A nanobody against a PPOX class F420-dependent enzyme

The nanobody covers a patch of this PPOX class F420-dependent enzyme where a helix runs into a short loop beside a β-strand. The surface mixes charged side chains, nonpolar ones and backbone groups available for hydrogen bonding. All structures and outcomes here are computed rather than measured.

Target sequence: MNITKEAIEILEGENFASLATVNIDGSPQVSVVWIDYKDNHILINTAKDRIKTNNMERDPRVSISVTDAKNPYYQITFKGIVKNISESNADEHIHSLAKKYLNQDKYPISNKETRVIVSIKPMTFYVMK

Starting nanobody: EVQLVESGGGLVQPGGSLRLSCAASGFIFELFEMSWVRQAPGKGLEWIGRIKADGTTYYNPSLKSLVTISRDNSKNTLYLQMNSLRAEDTATYYCARRRLIKSKKPSPKDYYWGQGTTVTVSS

This is the structural model for those sequences.
């Protein structure tokens, strides 16, 4: 799927995203996440053993709604498939997101959690303006 | 829960053929890459091959001419066709699904495993 420059720009911007995952009983779960875009994948950072992380391991179908930070009526919704959930470079990644969203060099990672990068291949998207 | 149940093992003569099945449940089978792995008595795990969700297959080069991996997504079933069987093909055969969550070092714990089905090639 070829995503547009417009869709890439909303993913690379300081825009909050709502990530929808599927619970074990089929009901929806939604959470607000930080995102970026690299190598044709939408990236989020989370921890092992979170509800969303366990949901995505079981059912890799996700939806992501991204609202432009300056115009709440400008939104792009992506349907995606999780391709990878990796510990590799995950601490560096959450630090980079903290710089992007909070202008902080470091995110306060708990010693009780293991960070992971979730890589999501966008399958389709819809633009609302 | 993810469950993988192999079947179709048994005694077969050298030169014979055998088709193994793996019944999958507890996940959306059609979205996942699946693998076959074997373990000969007293030996380590030997990777046989994998089949991607789109049906693309990859094989251990030393076994490529002897095996064919296929899947039937409507039946949630993975297959291994083995031909021209030899005594060295005696092993327990496992189907496996890789976890999406990957640790820093590759390990058998990165997979969901079936219980295995035993193939004995003997006259």
């Amino acid at each position: 799927m070829n995503i547009t420059k417009e869709a890439i720009e909303i993913l690379e911007g300081e825009n909050f995203a709502s990530l929808a995952t599927v619970n074990i009983d089929g009901s929806p779960q939604v959470s607000v996440v930080w995102i970026d875009y690299k190598d044709n994948h939408i990236l989020i950072n989370t921890a092992k053993d979170r509800i969303k992380t366990n949901n995505m391991e079981r059912d890799p179908r996700v939806s992501i709604s991204v609202t432009d930070a300056k115009n709440p009526y400008y939104q792009i919704t992506f349907k995606g498939i999780v391709k990878n959930i990796s510990e590799s470079n995950a601490d560096e990644h959450i630090h980079s997101l903290a710089k992007k969203y909070l202008n902080q060099d470091k995110y306060p990672i708990s010693n009780k959690e293991t960070r992971v990068i979730v890589s999501i291949k966008p399958m389709t998207f819809y633009v609302m303006k | 829960e993810v469950q993988l149940v192999e079947s179709g093992g048994g005694l077969v003569q050298p030169g014979g053929s055998l088709r193994l099945s793996c019944a999958a449940s507890g996940f959306i089978f059609e979205l996942f890459e699946m693998s076959w792995v074997r373990q000969a008595p007293g030996k380590g795990l030997e990777w046989i091959g994998r089949i991607k969700a789109d049906g693309t297959t990859y094989y251990n080069p030393s076994l490529k001419s002897l095996v064919t991996i296929s899947r039937d997504n409507s039946k949630n079933t993975l297959y291994l066709q083995m031909n021209s069987l030899r005594a060295e093909d005696t092993a327990t055969y496992y189907c496996a699904r890789r976890r999406l969550i990957k640790s820093k070092k590759p390990s058998p714990k990165d997979y969901y495993w079936g219980q295995g089905t035993t193939v004995t090639v003997s006259s």

Residues are numbered sequentially along each chain, without an antibody numbering scheme. At the start, the binder's CDR1 loop rests on target Pro60 and Arg61, while CDR3 reaches target Glu57 in the helix and the stretch from Asn84 to Glu87. Mutations are always in the binder. Each variant is made from, and compared with, the best design so far, called the working design.

1. Leu31 to Tyr in CDR1 comes with Arg99 to His in CDR3. The leucine lies against target Pro60 and Arg61, and the arginine grazes target Glu57. The variant ranks higher and becomes the working design. Tyr31 also reaches target Ile81, binder Phe27 meets target Arg58, and binder Ile28 gains a backbone hydrogen bond to Arg58 and contact with target Asp59. The aromatic ring may seat CDR1 better, though the two mutations are not separated.

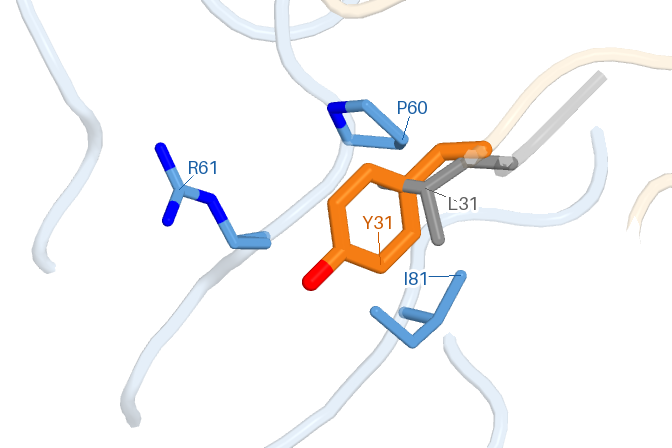
Leu31 to Tyr beside target Pro60, Arg61 and Ile81, with the old side chain gray, the new one orange and target residues blue. Dashes in these pictures mark polar contacts in a single prediction; a bond that most other predictions lack is treated as absent in the text.

2. Ile28 to Ala shortens a CDR1 residue that touches target Asp59 and shares a backbone hydrogen bond with target Arg58. This is predicted to stabilize the complex, and it is carried forward. Alanine keeps both interactions, so the contacts do not explain the gain. Perhaps a small side chain fits more easily where the backbones approach.

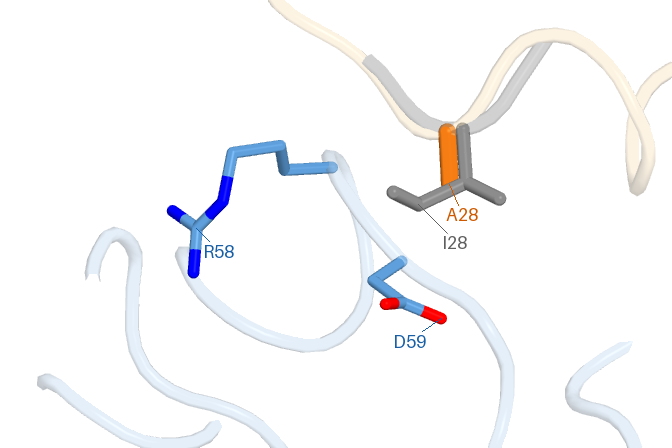
Ile28 to Ala beside target Arg58 and Asp59.

3. CDR3 receives His99 to Arg, Leu100 to Trp and Lys104 to Asn. On the target, the histidine brushes Glu57, the lysine rests on Glu87, and the leucine sits among Glu57, Val82 and Ile85, pairing its backbone with Ile85. The result ranks far lower. Trp100 loses that pairing, Asn104 has no lasting contact, and binder Ile101 leaves target Thr53. The bulky indole plausibly pries the loop from the strand, although the other mutations may contribute.

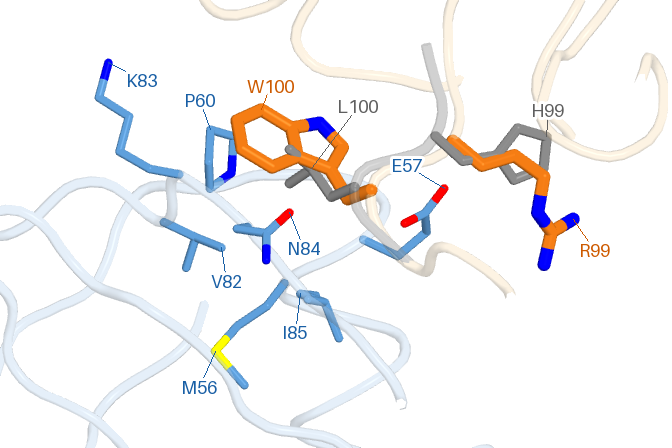
Leu100 to Trp and His99 to Arg, with target Glu57, Val82 and Ile85.

4. Ala28 to Asn and Tyr31 to Asp alter CDR1, where the alanine meets target Arg58 and Asp59 and the tyrosine covers target Pro60 and Arg61. The pair is expected to hurt greatly. Asn28 keeps alanine's contacts. Asp31 forms a salt bridge with target Arg61 but also approaches the negative Asp59, so repulsion and the loss of the ring may outweigh the new bond.

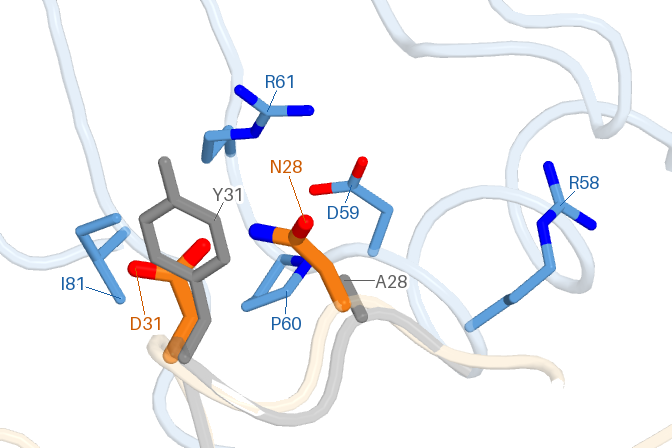
Tyr31 to Asp and Ala28 to Asn, with target Arg58, Asp59, Pro60 and Arg61.

5. Thr56 to Ser changes a CDR2 residue with no regular target contact, and Lys104 to Ser changes the CDR3 residue lying on target Glu87. The ranking stays about the same, and the working design stands. Ser56 remains off the interface, while Ser104 only skims target Glu87 and Ser88, suggesting that the lysine's contact is worth little.

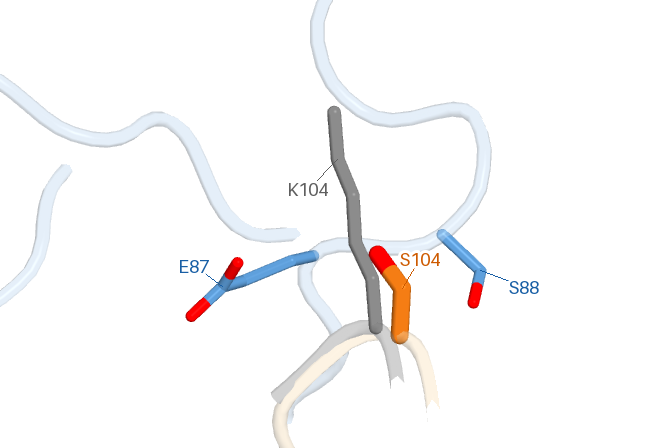
Lys104 to Ser near target Glu87 and Ser88.

6. Lys102 to Leu replaces a CDR3 residue that hydrogen-bonds to target Asn84 and pairs its backbone with target Ile85. The variant ranks about level and is not adopted. Leucine gives up the Asn84 bond but retains the pairing, so the main chain seems to matter more here than the side chain.

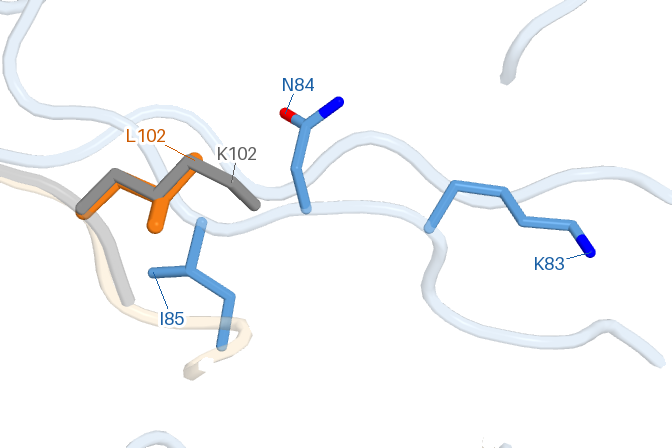
Lys102 to Leu along target Lys83, Asn84 and Ile85.

7. Phe27 to Tyr and Tyr31 to Leu act on two CDR1 rings, the first against target Arg58 and the second against target Pro60 and Arg61. Together they rank worse. Both new residues keep the same partners, leaving the cause unclear. Read alongside variant 1, the result suggests that tyrosine's flat ring suits the proline and arginine better than leucine does.

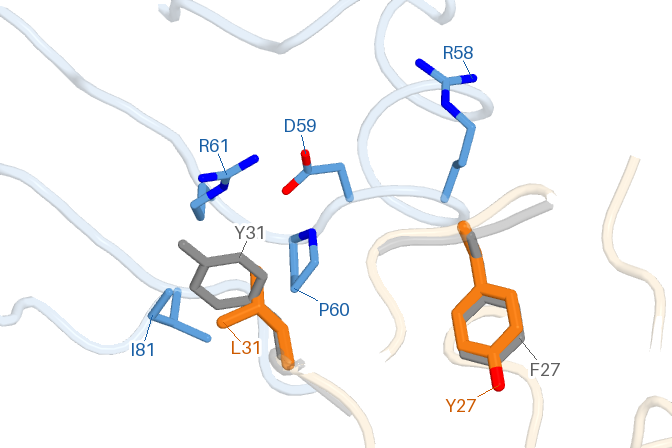
Tyr31 to Leu and Phe27 to Tyr, with target Arg58, Pro60 and Arg61.

8. His99 to Arg, Lys102 to Leu and Ser107 to Gly all fall in CDR3. The histidine just reaches target Glu57, the lysine bonds to target Asn84 and Ile85, and the serine has no consistent partner. The combination is expected to help and becomes the working design. Leu102 keeps only the backbone bond, and no new contact explains the gain. Since Leu102 alone is neutral, Arg99's positive charge near Glu57 or Gly107's backbone freedom may be responsible.

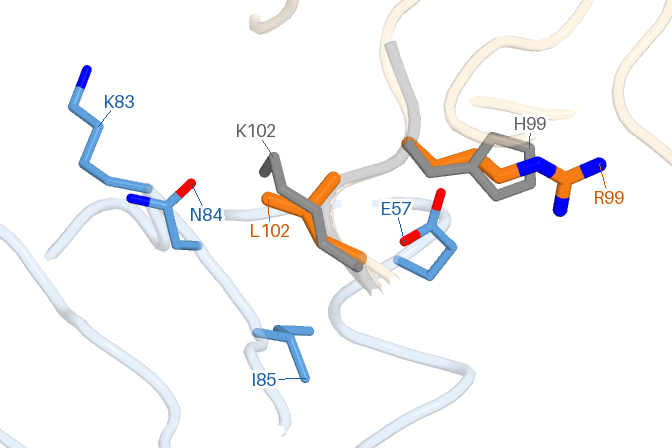
Lys102 to Leu and His99 to Arg, with target Glu57, Asn84 and Ile85.

9. Ala28 to Ile in CDR1 joins Leu102 to Val and Lys104 to Ser in CDR3. On the target, the alanine meets Arg58 and Asp59, the leucine Ile85, and the lysine Glu87. This variant ranks lower. Val102 nevertheless adds contact with target Ser86 and a backbone bond to Glu87, while Ser104 makes only glancing contact. Ile28 keeps alanine's partners but is the likeliest cause, because it reverses variant 2.

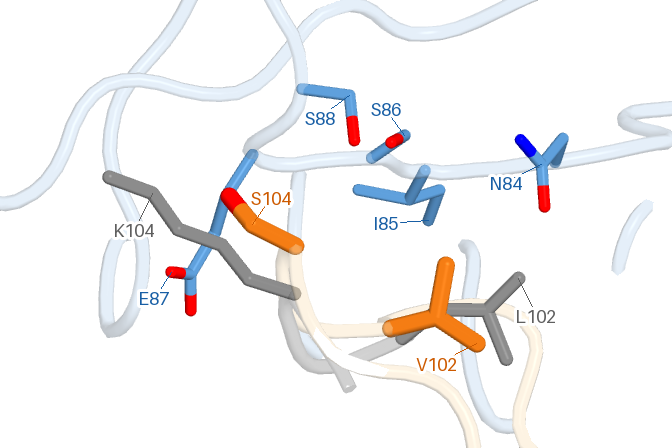
Leu102 to Val and Lys104 to Ser along target Asn84 through Ser88.

10. Tyr31 to Trp enlarges the ring on target Pro60 and Arg61, and Arg99 to Asp reverses a charge at the edge of target Glu57. The mutations are predicted to destabilize the complex. Trp31 keeps its partners and adds target Ile81. Asp99 puts a negative charge near Glu57, which loses its hydrogen bonds from binder Ile101 and Tyr112. Repulsion is a reasonable explanation, though tryptophan's own effect is unknown.

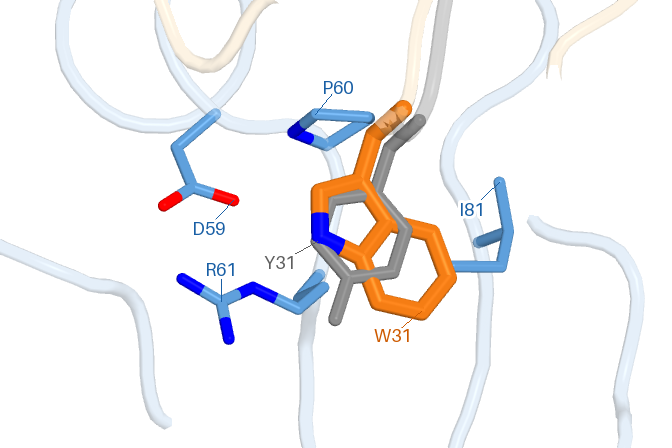
Tyr31 to Trp beside target Pro60, Arg61 and Ile81.

11. Phe32 to His in CDR1 accompanies Arg98 to Lys and Lys104 to Pro in CDR3. The phenylalanine leans on target Arg58 and Pro60, the arginine has no stable contact, and the lysine touches target Glu87. The set ranks worse. Pro104 still touches Glu87, Lys98 stays clear, and His32 trades packing for hydrogen bonds to the backbone of target Glu57 and Arg58. Binder Arg97 and Ile101 each lose a hydrogen bond to Glu57, so the new bonds may come at the expense of existing ones.

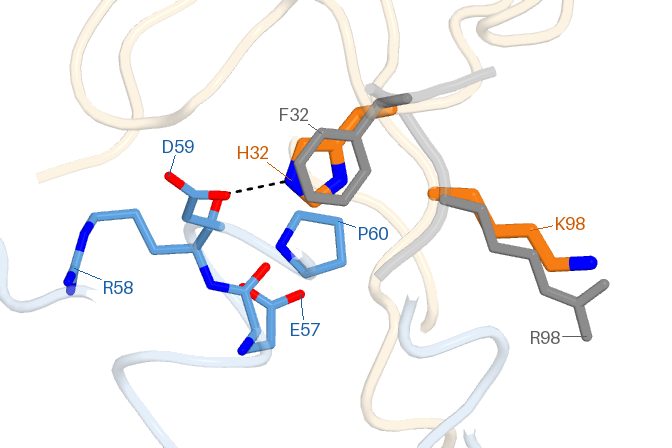
Phe32 to His and Arg98 to Lys, with target Glu57, Arg58 and Pro60.

12. Phe27 to Ser and Phe32 to Ile replace both CDR1 rings that touch target Arg58, the second of which also touches target Pro60. A large destabilization is predicted. Ser27 hydrogen-bonds to target Arg61 and Ile32 retains Pro60, but the nanobody shifts and its Ala28 loses the backbone bond to Arg58. The two rings probably help hold CDR1 in place against the end of the helix.

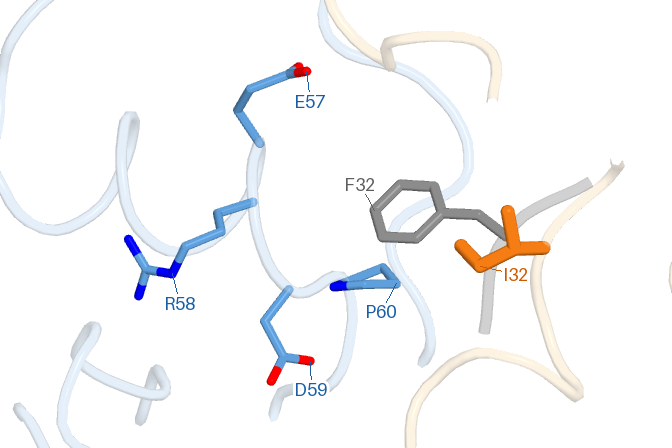
Phe32 to Ile beside target Glu57 through Pro60.

13. Ile101 to Ala trims a CDR3 side chain that spans target Thr53, Glu57 and Ile85. The mutation is expected to hurt. Alanine keeps the backbone hydrogen bond to Glu57 and the contact with Ile85, but no longer packs against the two helix residues. Isoleucine's bulk appears to fill the space between helix and strand.

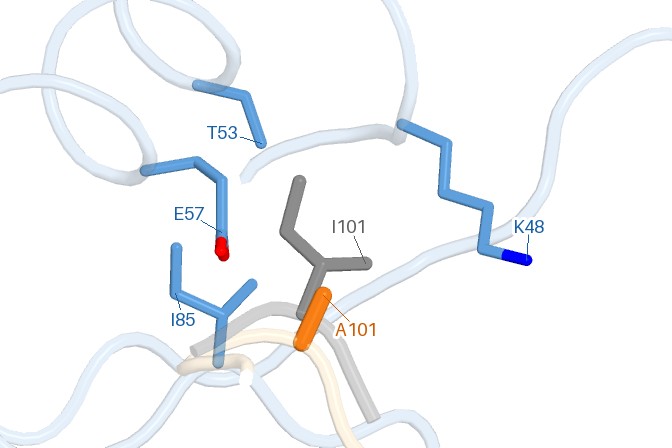
Ile101 to Ala among target Lys48, Thr53, Glu57 and Ile85.

14. Ala28 to Ile is paired with Thr57 to Ile in the binder's CDR2. The alanine contacts target Arg58 and Asp59, whereas the threonine has no settled contact. The pair ranks lower. Ile28 has the same partners as alanine, and Ile57 stays off the interface. The contacts offer no clear reason, but the result agrees with variants 2 and 9 in favoring alanine at binder position 28.

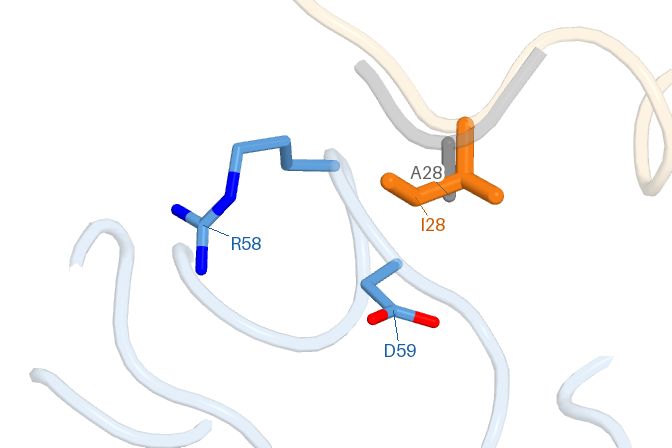
Ala28 to Ile beside target Arg58 and Asp59.

15. CDR3 takes Arg97 to Tyr, Ser103 to Tyr and Lys104 to His. The arginine forms a salt bridge with target Glu57 and bonds to its backbone, the serine has no steady partner, and the lysine lies on target Glu87. The variant ranks far worse. None of the new residues holds a target contact, and binder Leu100 and Ile101 lose their backbone bonds to Glu57. Removing Arg97 most likely unravels this network, although that mutation is not tested alone.

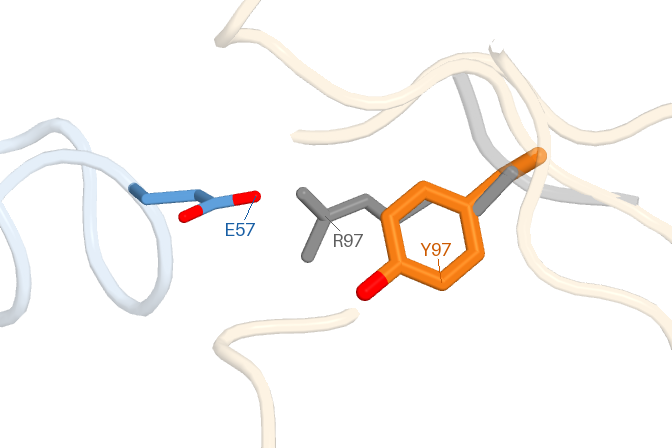
Arg97 to Tyr beside target Glu57.

16. Leu100 to Phe and Leu102 to Ile change the two CDR3 residues whose backbones pair with target Ile85. The first also nestles against target Glu57, Val82 and Ile85. The complex is predicted to be much less stable. Phe100 additionally reaches target Pro60 and Lys83, and Ile102 adds a backbone bond to target Glu87, but binder Ile101 stops packing against Glu57. As with tryptophan in variant 3, a ring at position 100 may crowd the site even while touching more of it.

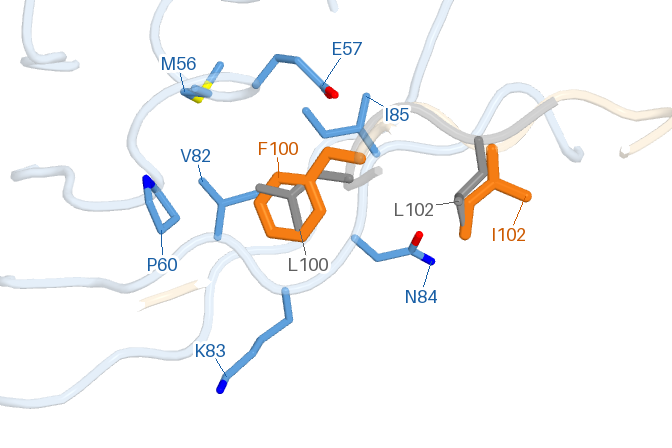
Leu100 to Phe and Leu102 to Ile, with target Glu57, Pro60, Val82, Lys83 and Ile85.

17. Phe32 to His, now alone, puts a polar ring where phenylalanine meets target Arg58 and Pro60. It ranks lower. His32 keeps Pro60 and bonds to the backbone of target Glu57 and Arg58, yet binder Arg97 and Ile101 again each lose a bond to Glu57, and binder Leu100 leaves target Val82. Histidine may compete with Arg97 for the same backbone oxygen, letting a CDR1 mutation disturb CDR3.

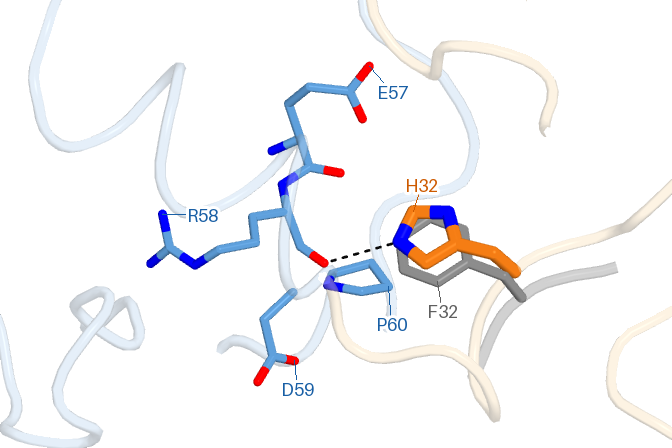
Phe32 to His beside target Glu57, Arg58 and Pro60.

The best design overall is variant 8, which ranks far higher than the start and has a confidently predicted interface. It carries Ile28 to Ala, Leu31 to Tyr, Lys102 to Leu and Ser107 to Gly, with position 99 back at its original arginine.

Final nanobody: EVQLVESGGGLVQPGGSLRLSCAASGFAFEYFEMSWVRQAPGKGLEWIGRIKADGTTYYNPSLKSLVTISRDNSKNTLYLQMNSLRAEDTATYYCARRRLILSKKPGPKDYYWGQGTTVTVSS

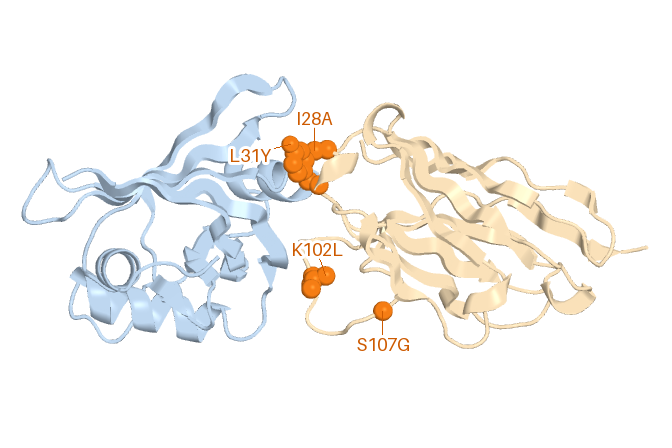
The final complex, with the target pale blue, the binder pale orange and side chains that differ from the start as orange spheres.

The predictions favor a binder that surrounds target Glu57 and pairs its backbone with target Ile85. In CDR3, that means arginine at 97 for the salt bridge, leucine at 100 and isoleucine at 101 for aliphatic packing, and a preserved hydrogen bond from Tyr112. Binder position 102 accepts lysine or leucine, and 104 appears to accept serine as well as lysine. In CDR1, the favored pattern is phenylalanine at 27 and 32 against target Arg58, a small alanine at 28, and tyrosine at 31 over target Pro60 and Arg61.

Single mutations argue against isoleucine at binder position 28, histidine at 32 and alanine at 101. Combined mutations suggest also avoiding aromatic rings at 100, the loss of Arg97, and acidic side chains near target Glu57 or Asp59. On this surface, added contacts are not expected to pay when they disturb the arrangement around Glu57.